# Side-chain swaps in a nanobody against ribonuclease P protein component 4

The surface covered by the nanobody on ribonuclease P protein component 4, from Methanosarcinales, spanned helices rich in charged residues and a neighbouring, more hydrophobic stretch of loop and strand. All structures and binding outcomes described here came from computation, and none was measured.

Target sequence: MRRKNKKEWIREMAHKRIRLLFKLAEESFEKAPRLSNRYVQLAKKISMRHRIRMPRALKRRICKECGTFLVPGSNCRIRIRNDRILTTCLECGMIMRIPF

Starting nanobody: QVQLVESGGGLVQPGGSLRLSCAASGFDFSDAWMNWYRQVPGQGLEWVTSILTVGNTYYADSVKGRFTVSRDNPKSTVSLQMNSLKPEDTGVYYCMALDFTPDDEEHWGQGTQVTVSS

Predicted structure:
């Protein structure tokens, strides 16, 4: 069994923390949406600090303009046009165009 | 290999009901957001409903009170109960999974046709 080096271990822990923060954002969204926003912003800071790529599915749940945790049917709208996913943040009006 | 297979579509009269099912494999289903989208004739693809990992559900305004989404994590299945169906609900219904693994792919099924017609 190969032993992981320190750099790999740190990156694994950062990925786990990012996913945990998104689960906390899910759990908080209905009762404390501002807390949900803070959780995803912290996840973004962890990603930047450790220079790791946040999974695209998680990154797409953060408004690029205002930093809001995006939940379809609540604070954002998703449509698909011309092989693109259009996610409209209903808090600030930003439209994120994502390849499909 | 990720697969999403929708079933349960068909022809139904207005006011009728259908239950769609989506069988999932190849990813950690319990740690994924599950979604239903529909392609309505003459319109783009539109979001219908989502069910999060924690079980919270969200619906498009056009289907609230008529549609119910649920998930069965042991069976890796998401279901959509559609009641009080209207002609404007006609379309191809797609199951979509947001898989939060490092591969970070959005996974789509092939769709199942729902036709609501007198």
């Amino acid at each position: 069994m190969r032993r992981k080096n320190k750099k790999e271990w740190i990156r694994e822990m950062a990925h786990k923390r990012i996913r945990l923060l998104f689960k906390l954002a899910e759990e908080s969204f209905e009762k404390a949406p501002r807390l949900s926003n803070r959780y995803v912003q912290l996840a973004k800071k962890i990603s930047m600090r450790h220079r790791i790529r946040m999974p695209r599915a998680l990154k797409r749940r953060i408004c690029k303009e205002c930093g809001t945790f995006l939940v379809p049917g609540s604070n954002c709208r998703i449509r698909i046009r011309n092989d693109r996913i259009l996610t409209t943040c209903l808090e600030c009006g930003m439209i994120m165009r994502i390849p499909f | 290999q990720v697969q999403l297979v929708e079933s349960g579509g068909g022809l139904v009269q207005p006011g009728g009901s259908l239950r769609l099912s989506c069988a999932a494999s190849g990813f950690d289903f319990s740690d994924a957001w599950m979604n239903w989208y529909r392609q309505v004739p003459g319109q783009g693809l539109e979001w219908v409903t989502s069910i999060l990992t924690v079980g919270n559900t969200y619906y498009a305004d056009s289907v609230k009170g008529r549609f119910t989404v649920s998930r069965d994590n042991p069976k890796s299945t998401v279901s959509l109960q559609m009641n009080s169906l209207k002609p404007e609900d006609t379309g191809v219904y797609y199951c979509m999974a947001l898989d939060f693994t490092p591969d970070d792919e959005e996974h789509w099924g092939q769709g199942t046709q729902v036709t609501v017609s007198s």

Residues are numbered sequentially along each chain, not by an antibody scheme. Each step was made on, and compared with, the best design up to that point, called the working design.

## 1. N56G

The CDR2 swap N56G was predicted to weaken binding. Asparagine had only grazed target E26 and E30, and glycine made no lasting contact. Elsewhere, some contacts formed, but binder E105 lost its salt bridge to target R56 and binder Y58 stopped packing against target E30. Added loop flexibility may have contributed. The swap was dropped.

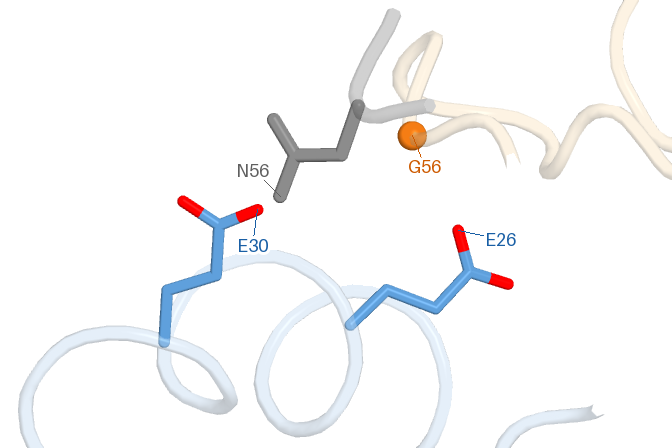
Binder N56G beside target E26 and E30, with the old side chain in gray, the new one in orange and target residues in blue. These views use one predicted model apiece and draw its polar contacts as dashes; only those that persist from model to model count as bonds in the text.

## 2. T53I

With T53I in CDR2, the modelled interaction became much weaker. Threonine had packed against target E26 and hydrogen-bonded to it through both side chain and backbone. Isoleucine is bulkier and has no hydroxyl to offer a carboxylate, which may explain why the variant could not be placed reliably on the target. Threonine stayed.

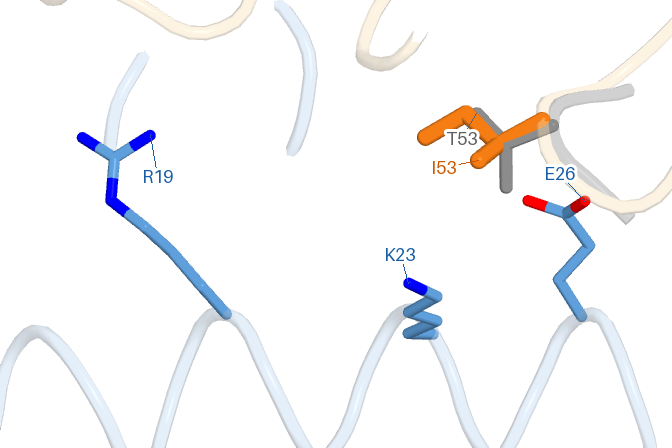
Binder T53I with target R19, K23 and E26.

## 3. Y59I and T101N

Combining Y59I in CDR2 with T101N in CDR3 gave a poorer predicted binder. The original residues had brushed target G73 and P55, respectively, and neither replacement held a contact. Binder E105 again lost its salt bridge to target R56, while binder D104 gained a hydrogen bond to the backbone of target A57. Neither swap could be singled out, and both were discarded.

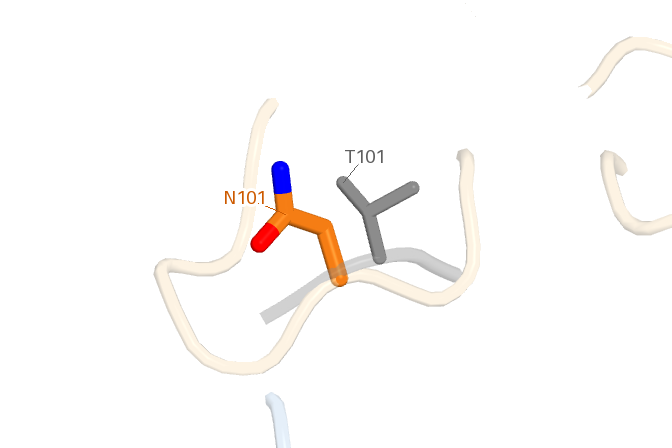
Binder T101N, with no target residue near enough to be drawn.

## 4. Y58F

Y58F, in CDR2, was predicted to weaken binding sharply. Tyrosine had lain against target F29, E30, V71 and S74 and formed a hydrogen bond to E30. Phenylalanine keeps the ring and lacks only the hydroxyl, yet the variant had no dependable binding pose. This suggested that the polar link to E30 mattered, and tyrosine was retained.

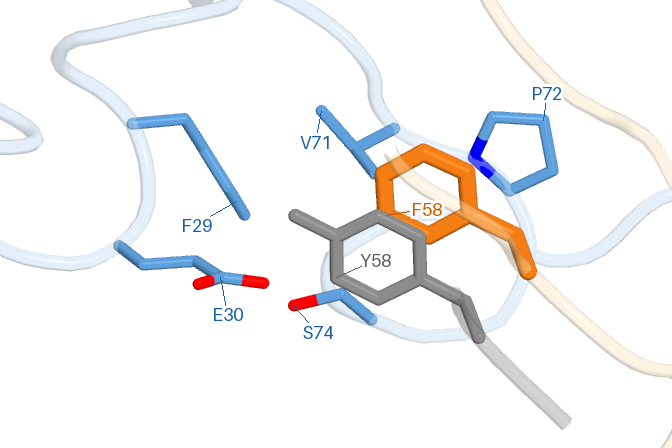
Binder Y58F among target F29, E30, V71, P72 and S74.

## 5. L98D

The CDR3 swap L98D made the modelled interaction stronger. Leucine had scarcely reached target R61, whereas aspartate formed salt bridges with target R60 and R61 and packed against A57. A carboxylate plausibly suited this basic patch better than a hydrocarbon did. Binder W33 and W47 also gained packing on target P72 and I78, respectively, although binder Y58 lost some. L98D entered the working design.

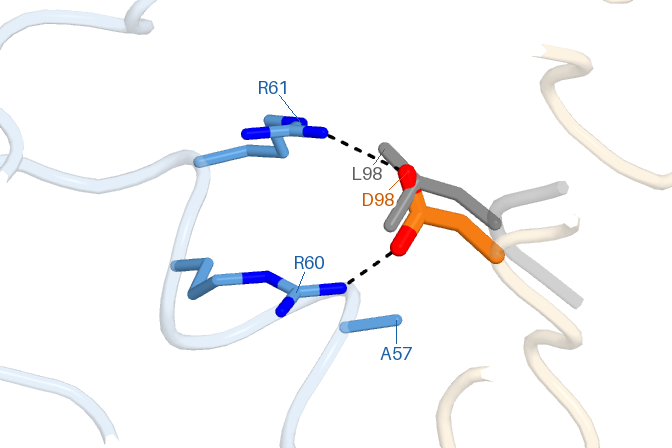
Binder L98D with target A57, R60 and R61.

## 6. Y58K

Y58K produced a poorer predicted binder. Lysine replaced tyrosine's hydrogen bond to target E30 with a salt bridge, packed against target V71 and P72, and hydrogen-bonded to S74. The decline was smaller than with phenylalanine, consistent with the value of engaging E30, but a flexible chain may have fitted less well than a rigid ring. The swap was not kept.

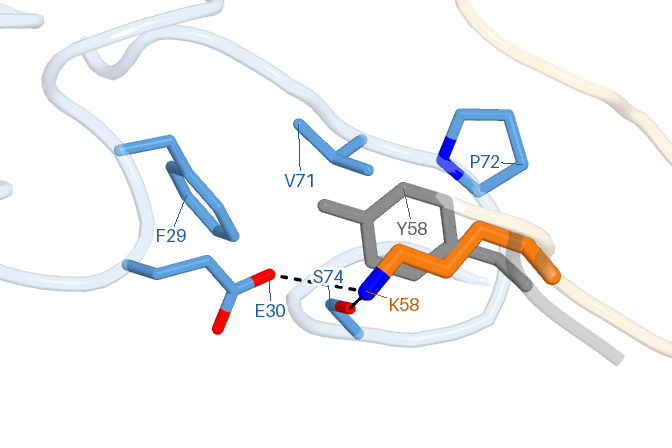
Binder Y58K among target F29, E30, V71, P72 and S74.

## 7. L52T

Predicted binding was essentially unchanged by L52T in CDR2. Both leucine and the smaller, more polar threonine packed against target E26, so this contact apparently did not require a large hydrophobic group. Binder N56 gained a hydrogen bond to the backbone of target E26, and binder Y58 lost its packing on target S74. Leucine remained.

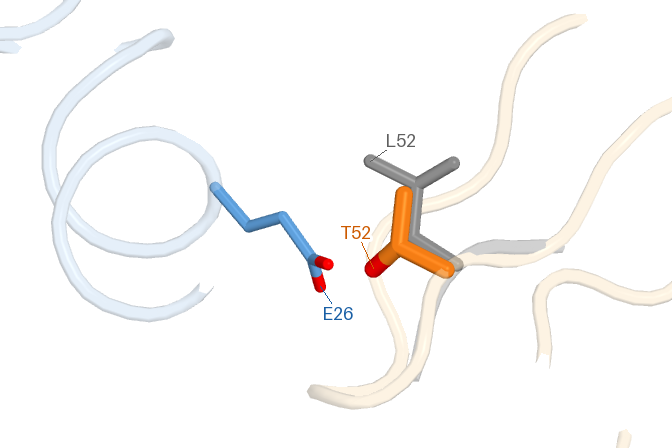
Binder L52T next to target E26.

## 8. T53H and P102N

Together, T53H in CDR2 and P102N in CDR3 left the modelled interaction far weaker. Histidine packed against target K23 and E26 and still hydrogen-bonded to E26, but the backbone hydrogen bond made by threonine was gone. Asparagine gave up proline's packing on target H15, and binder F100 lost contact with target R19. A bulky ring at position 53 or a loosened CDR3 could each have been responsible. The pair was rejected.

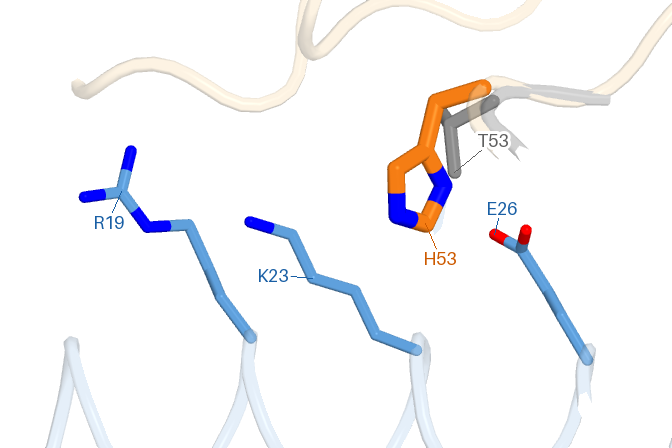
Binder T53H with target R19, K23 and E26.

## 9. W33D and T53D

W33D in CDR1, made with T53D in CDR2, yielded a much poorer predicted binder. Both original residues had hydrogen-bonded to target E26, and tryptophan had also packed against target E26, R61, F69 and P72. No reliable pose emerged for the variant. The swaps removed a large ring and brought negative charges toward a glutamate, a likely source of repulsion, though their separate effects were unknown. Neither was kept.

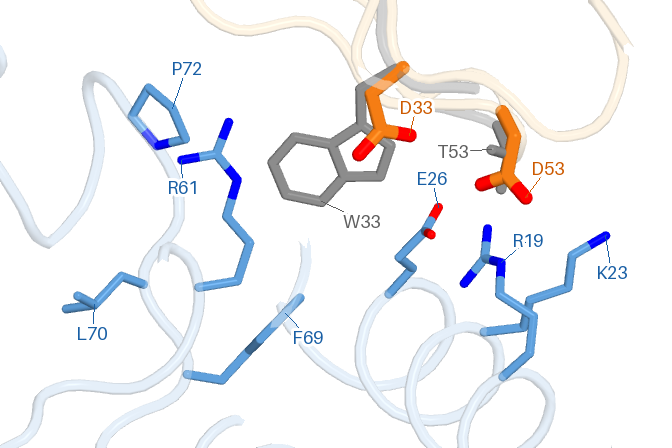
Binder W33D and T53D, laid onto the earlier design's pose, with target residues including K23, E26, R61, F69 and P72.

## 10. Y58I

Y58I was predicted to weaken binding severely. Tyrosine's hydrogen bond to target E30 and its packing on V71 and S74 gave way to a variant with no trustworthy placement. Like phenylalanine, isoleucine has no polar group for E30, reinforcing the inference that hydrophobic bulk alone was insufficient. The working design was unaltered.

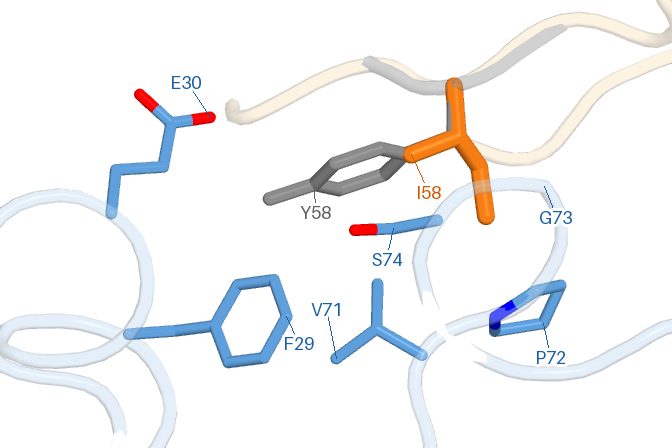
Binder Y58I, laid onto the earlier design's pose, with target F29, E30, V71, P72, G73 and S74.

## 11. D98H

After D98H in CDR3, the modelled interaction was much weaker. Aspartate's salt bridges to target R60 and R61 and its packing on A57 disappeared, and histidine only skimmed R61. New contacts from binder D104 to target R56 and A57 did not compensate. Loss of the negative charge was the likely cause, and aspartate stayed.

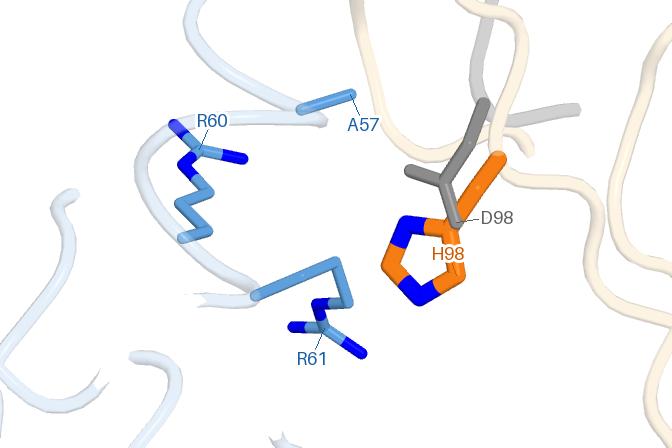
Binder D98H with target A57, R60 and R61.

## 12. D98Y

D98Y gave a far poorer predicted binder. Tyrosine preserved the packing on target A57 and hydrogen-bonded to R61, but a neutral hydroxyl cannot form salt bridges. Binder W33 also lost contact with target P72. Aspartate had now outperformed leucine, histidine and tyrosine, pointing to charge pairing as the main need here. The swap was discarded.

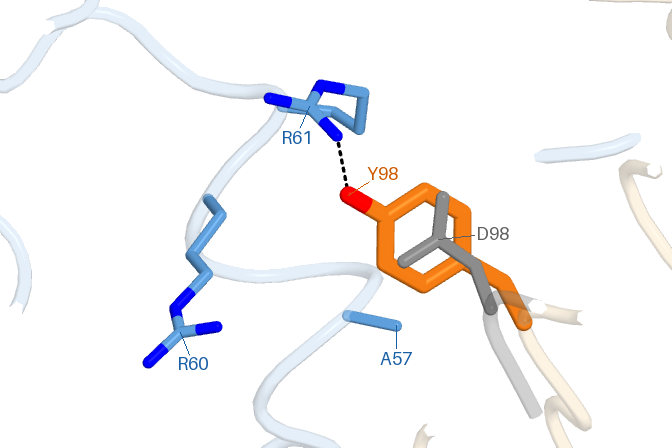
Binder D98Y with target A57, R60 and R61.

## 13. W33Y and F100I

W33Y in CDR1 and F100I in CDR3 were jointly predicted to strengthen binding. Tyrosine kept tryptophan's hydrogen bond to target E26 and its packing on E26 and R61, but not on F69 or P72. Isoleucine retained target L58 while releasing R19 and A57.

Elsewhere, binder T53 gained a hydrogen bond to target K23, the backbone of binder P102 bonded to target R53, and binder D104 packed against target R56. Smaller side chains may have let the loops settle closer, but neither swap was tested alone. Both were carried forward.

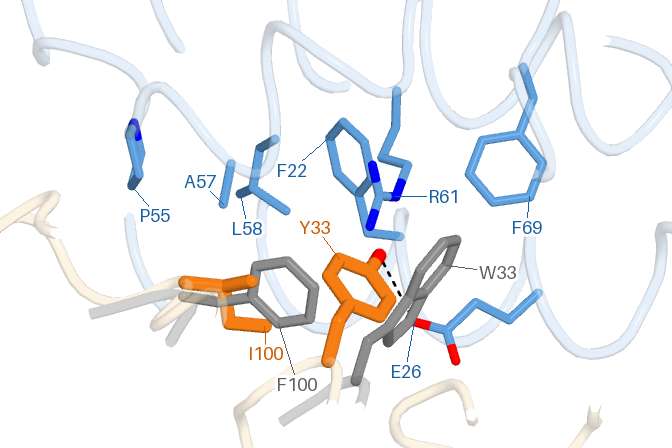
Binder W33Y and F100I with target residues including E26, A57, L58, R61 and F69.

## 14. D28Y

The CDR1 swap D28Y left the modelled interaction about as strong as before. Aspartate had formed a salt bridge with target R19, and tyrosine found no stable partner. That bridge appeared dispensable, perhaps because binder D31 also paired with target R19. The working design kept aspartate.

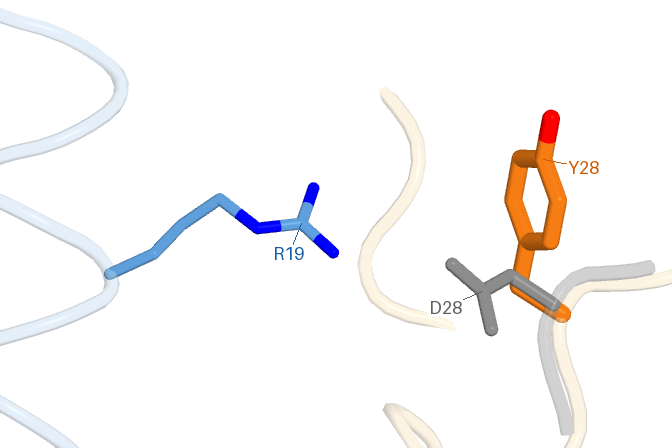
Binder D28Y near target R19.

## 15. Y59K

Y59K in CDR2 was neither a better nor a poorer predicted binder. Tyrosine had made only glancing contact with target G73, and lysine stayed clear of the target, as expected for a peripheral position. Hydrogen bonds from binder Y33 to target E26 and from binder P102 to target R53 lapsed without evident cost. The swap was not adopted.

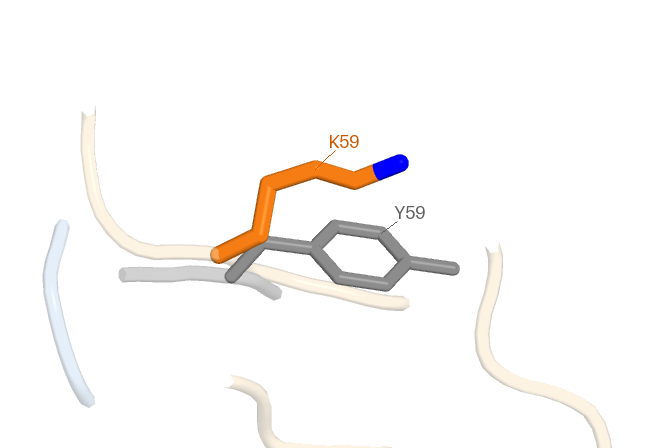
Binder Y59K, with no target residue within drawing range.

## 16. Y58S

With Y58S, the modelled interaction weakened greatly. Serine packed against target P72 and hydrogen-bonded to its backbone, but tyrosine's contacts with target E30, V71 and S74 were lost. Binder D31 also lost its salt bridge to target R19, and binder T53 its hydrogen bond to target K23. A hydroxyl on so short a side chain probably could not reach E30. Tyrosine stayed.

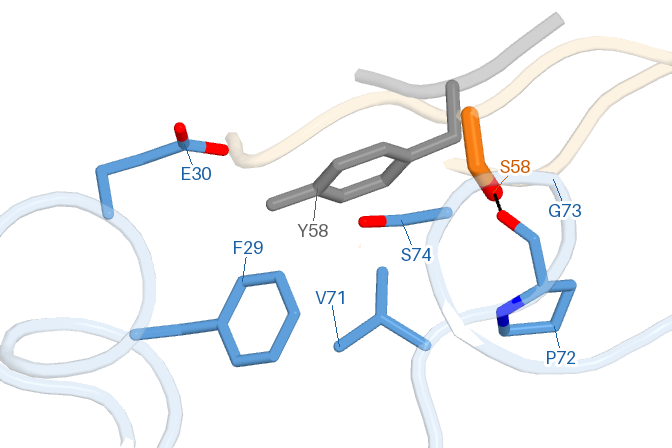
Binder Y58S with target F29, E30, V71, P72, G73 and S74.

## 17. E106R

The CDR3 charge reversal E106R was predicted to strengthen binding. Glutamate had formed a salt bridge with target R60, whereas arginine sat near that like charge and packed against target F100. Binder Y33 gained packing on target L58 and binder Y58 on target E30, while binder D98 lost it on target A57. The added packing may have helped, but the contacts did not fully explain the gain. E106R was kept.

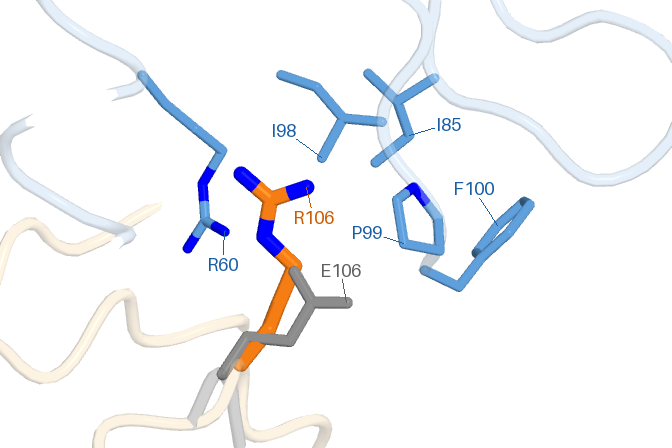
Binder E106R with target R60, I85, I98, P99 and F100.

## The final design

The best design carried W33Y, L98D, F100I and E106R. It was a far better predicted binder than the starting nanobody, and its interface was modelled with confidence.

Final nanobody: QVQLVESGGGLVQPGGSLRLSCAASGFDFSDAYMNWYRQVPGQGLEWVTSILTVGNTYYADSVKGRFTVSRDNPKSTVSLQMNSLKPEDTGVYYCMADDITPDDERHWGQGTQVTVSS

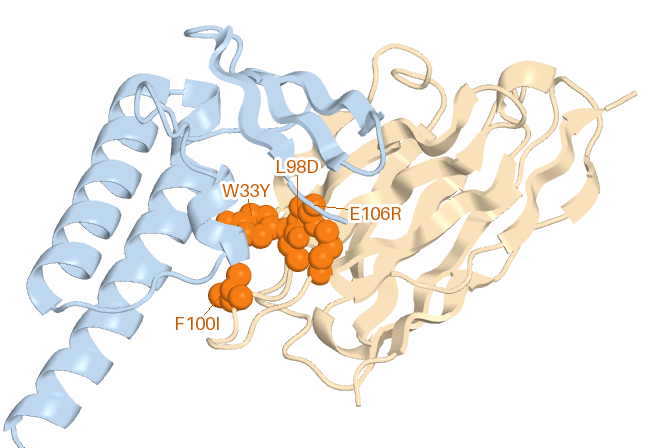
The final complex, with the target in pale blue, the binder in pale orange and side chains that differ from the start as orange spheres.

## What the target wants from a binder

The predictions favored polar partners for the target's glutamates. At binder position 58, tyrosine combined a bond to target E30 with packing on V71 and S74; lysine did less well, and nonpolar or short replacements did far worse. At target E26, they favored a small hydroxyl-bearing residue at binder position 53 and a hydrogen-bonding aromatic at 33. Bulkier residues at 53, or aspartates at both positions, appeared only in much poorer predicted binders.

Beside target R60 and R61, the predictions favored aspartate at binder position 98 over every neutral residue tried. This was not a general preference for acids, since arginine was favored over glutamate at binder position 106, against target F100. Isoleucine at binder position 100 covered target L58, although its benefit was seen only together with W33Y.

Untested contacts completed the modelled interface: binder D31 paired with target R19 and K23, binder D104 paired with target R53 and R56, and framework Y37, L45 and W47 covered the patch around target P72, I78, I80 and I85. Binder positions 28, 52 and 59 each tolerated a swap, while glycine at 56 was disfavored. Above all, the predictions argued against removing the polar links to target E26 and E30 or the negative charge at binder position 98.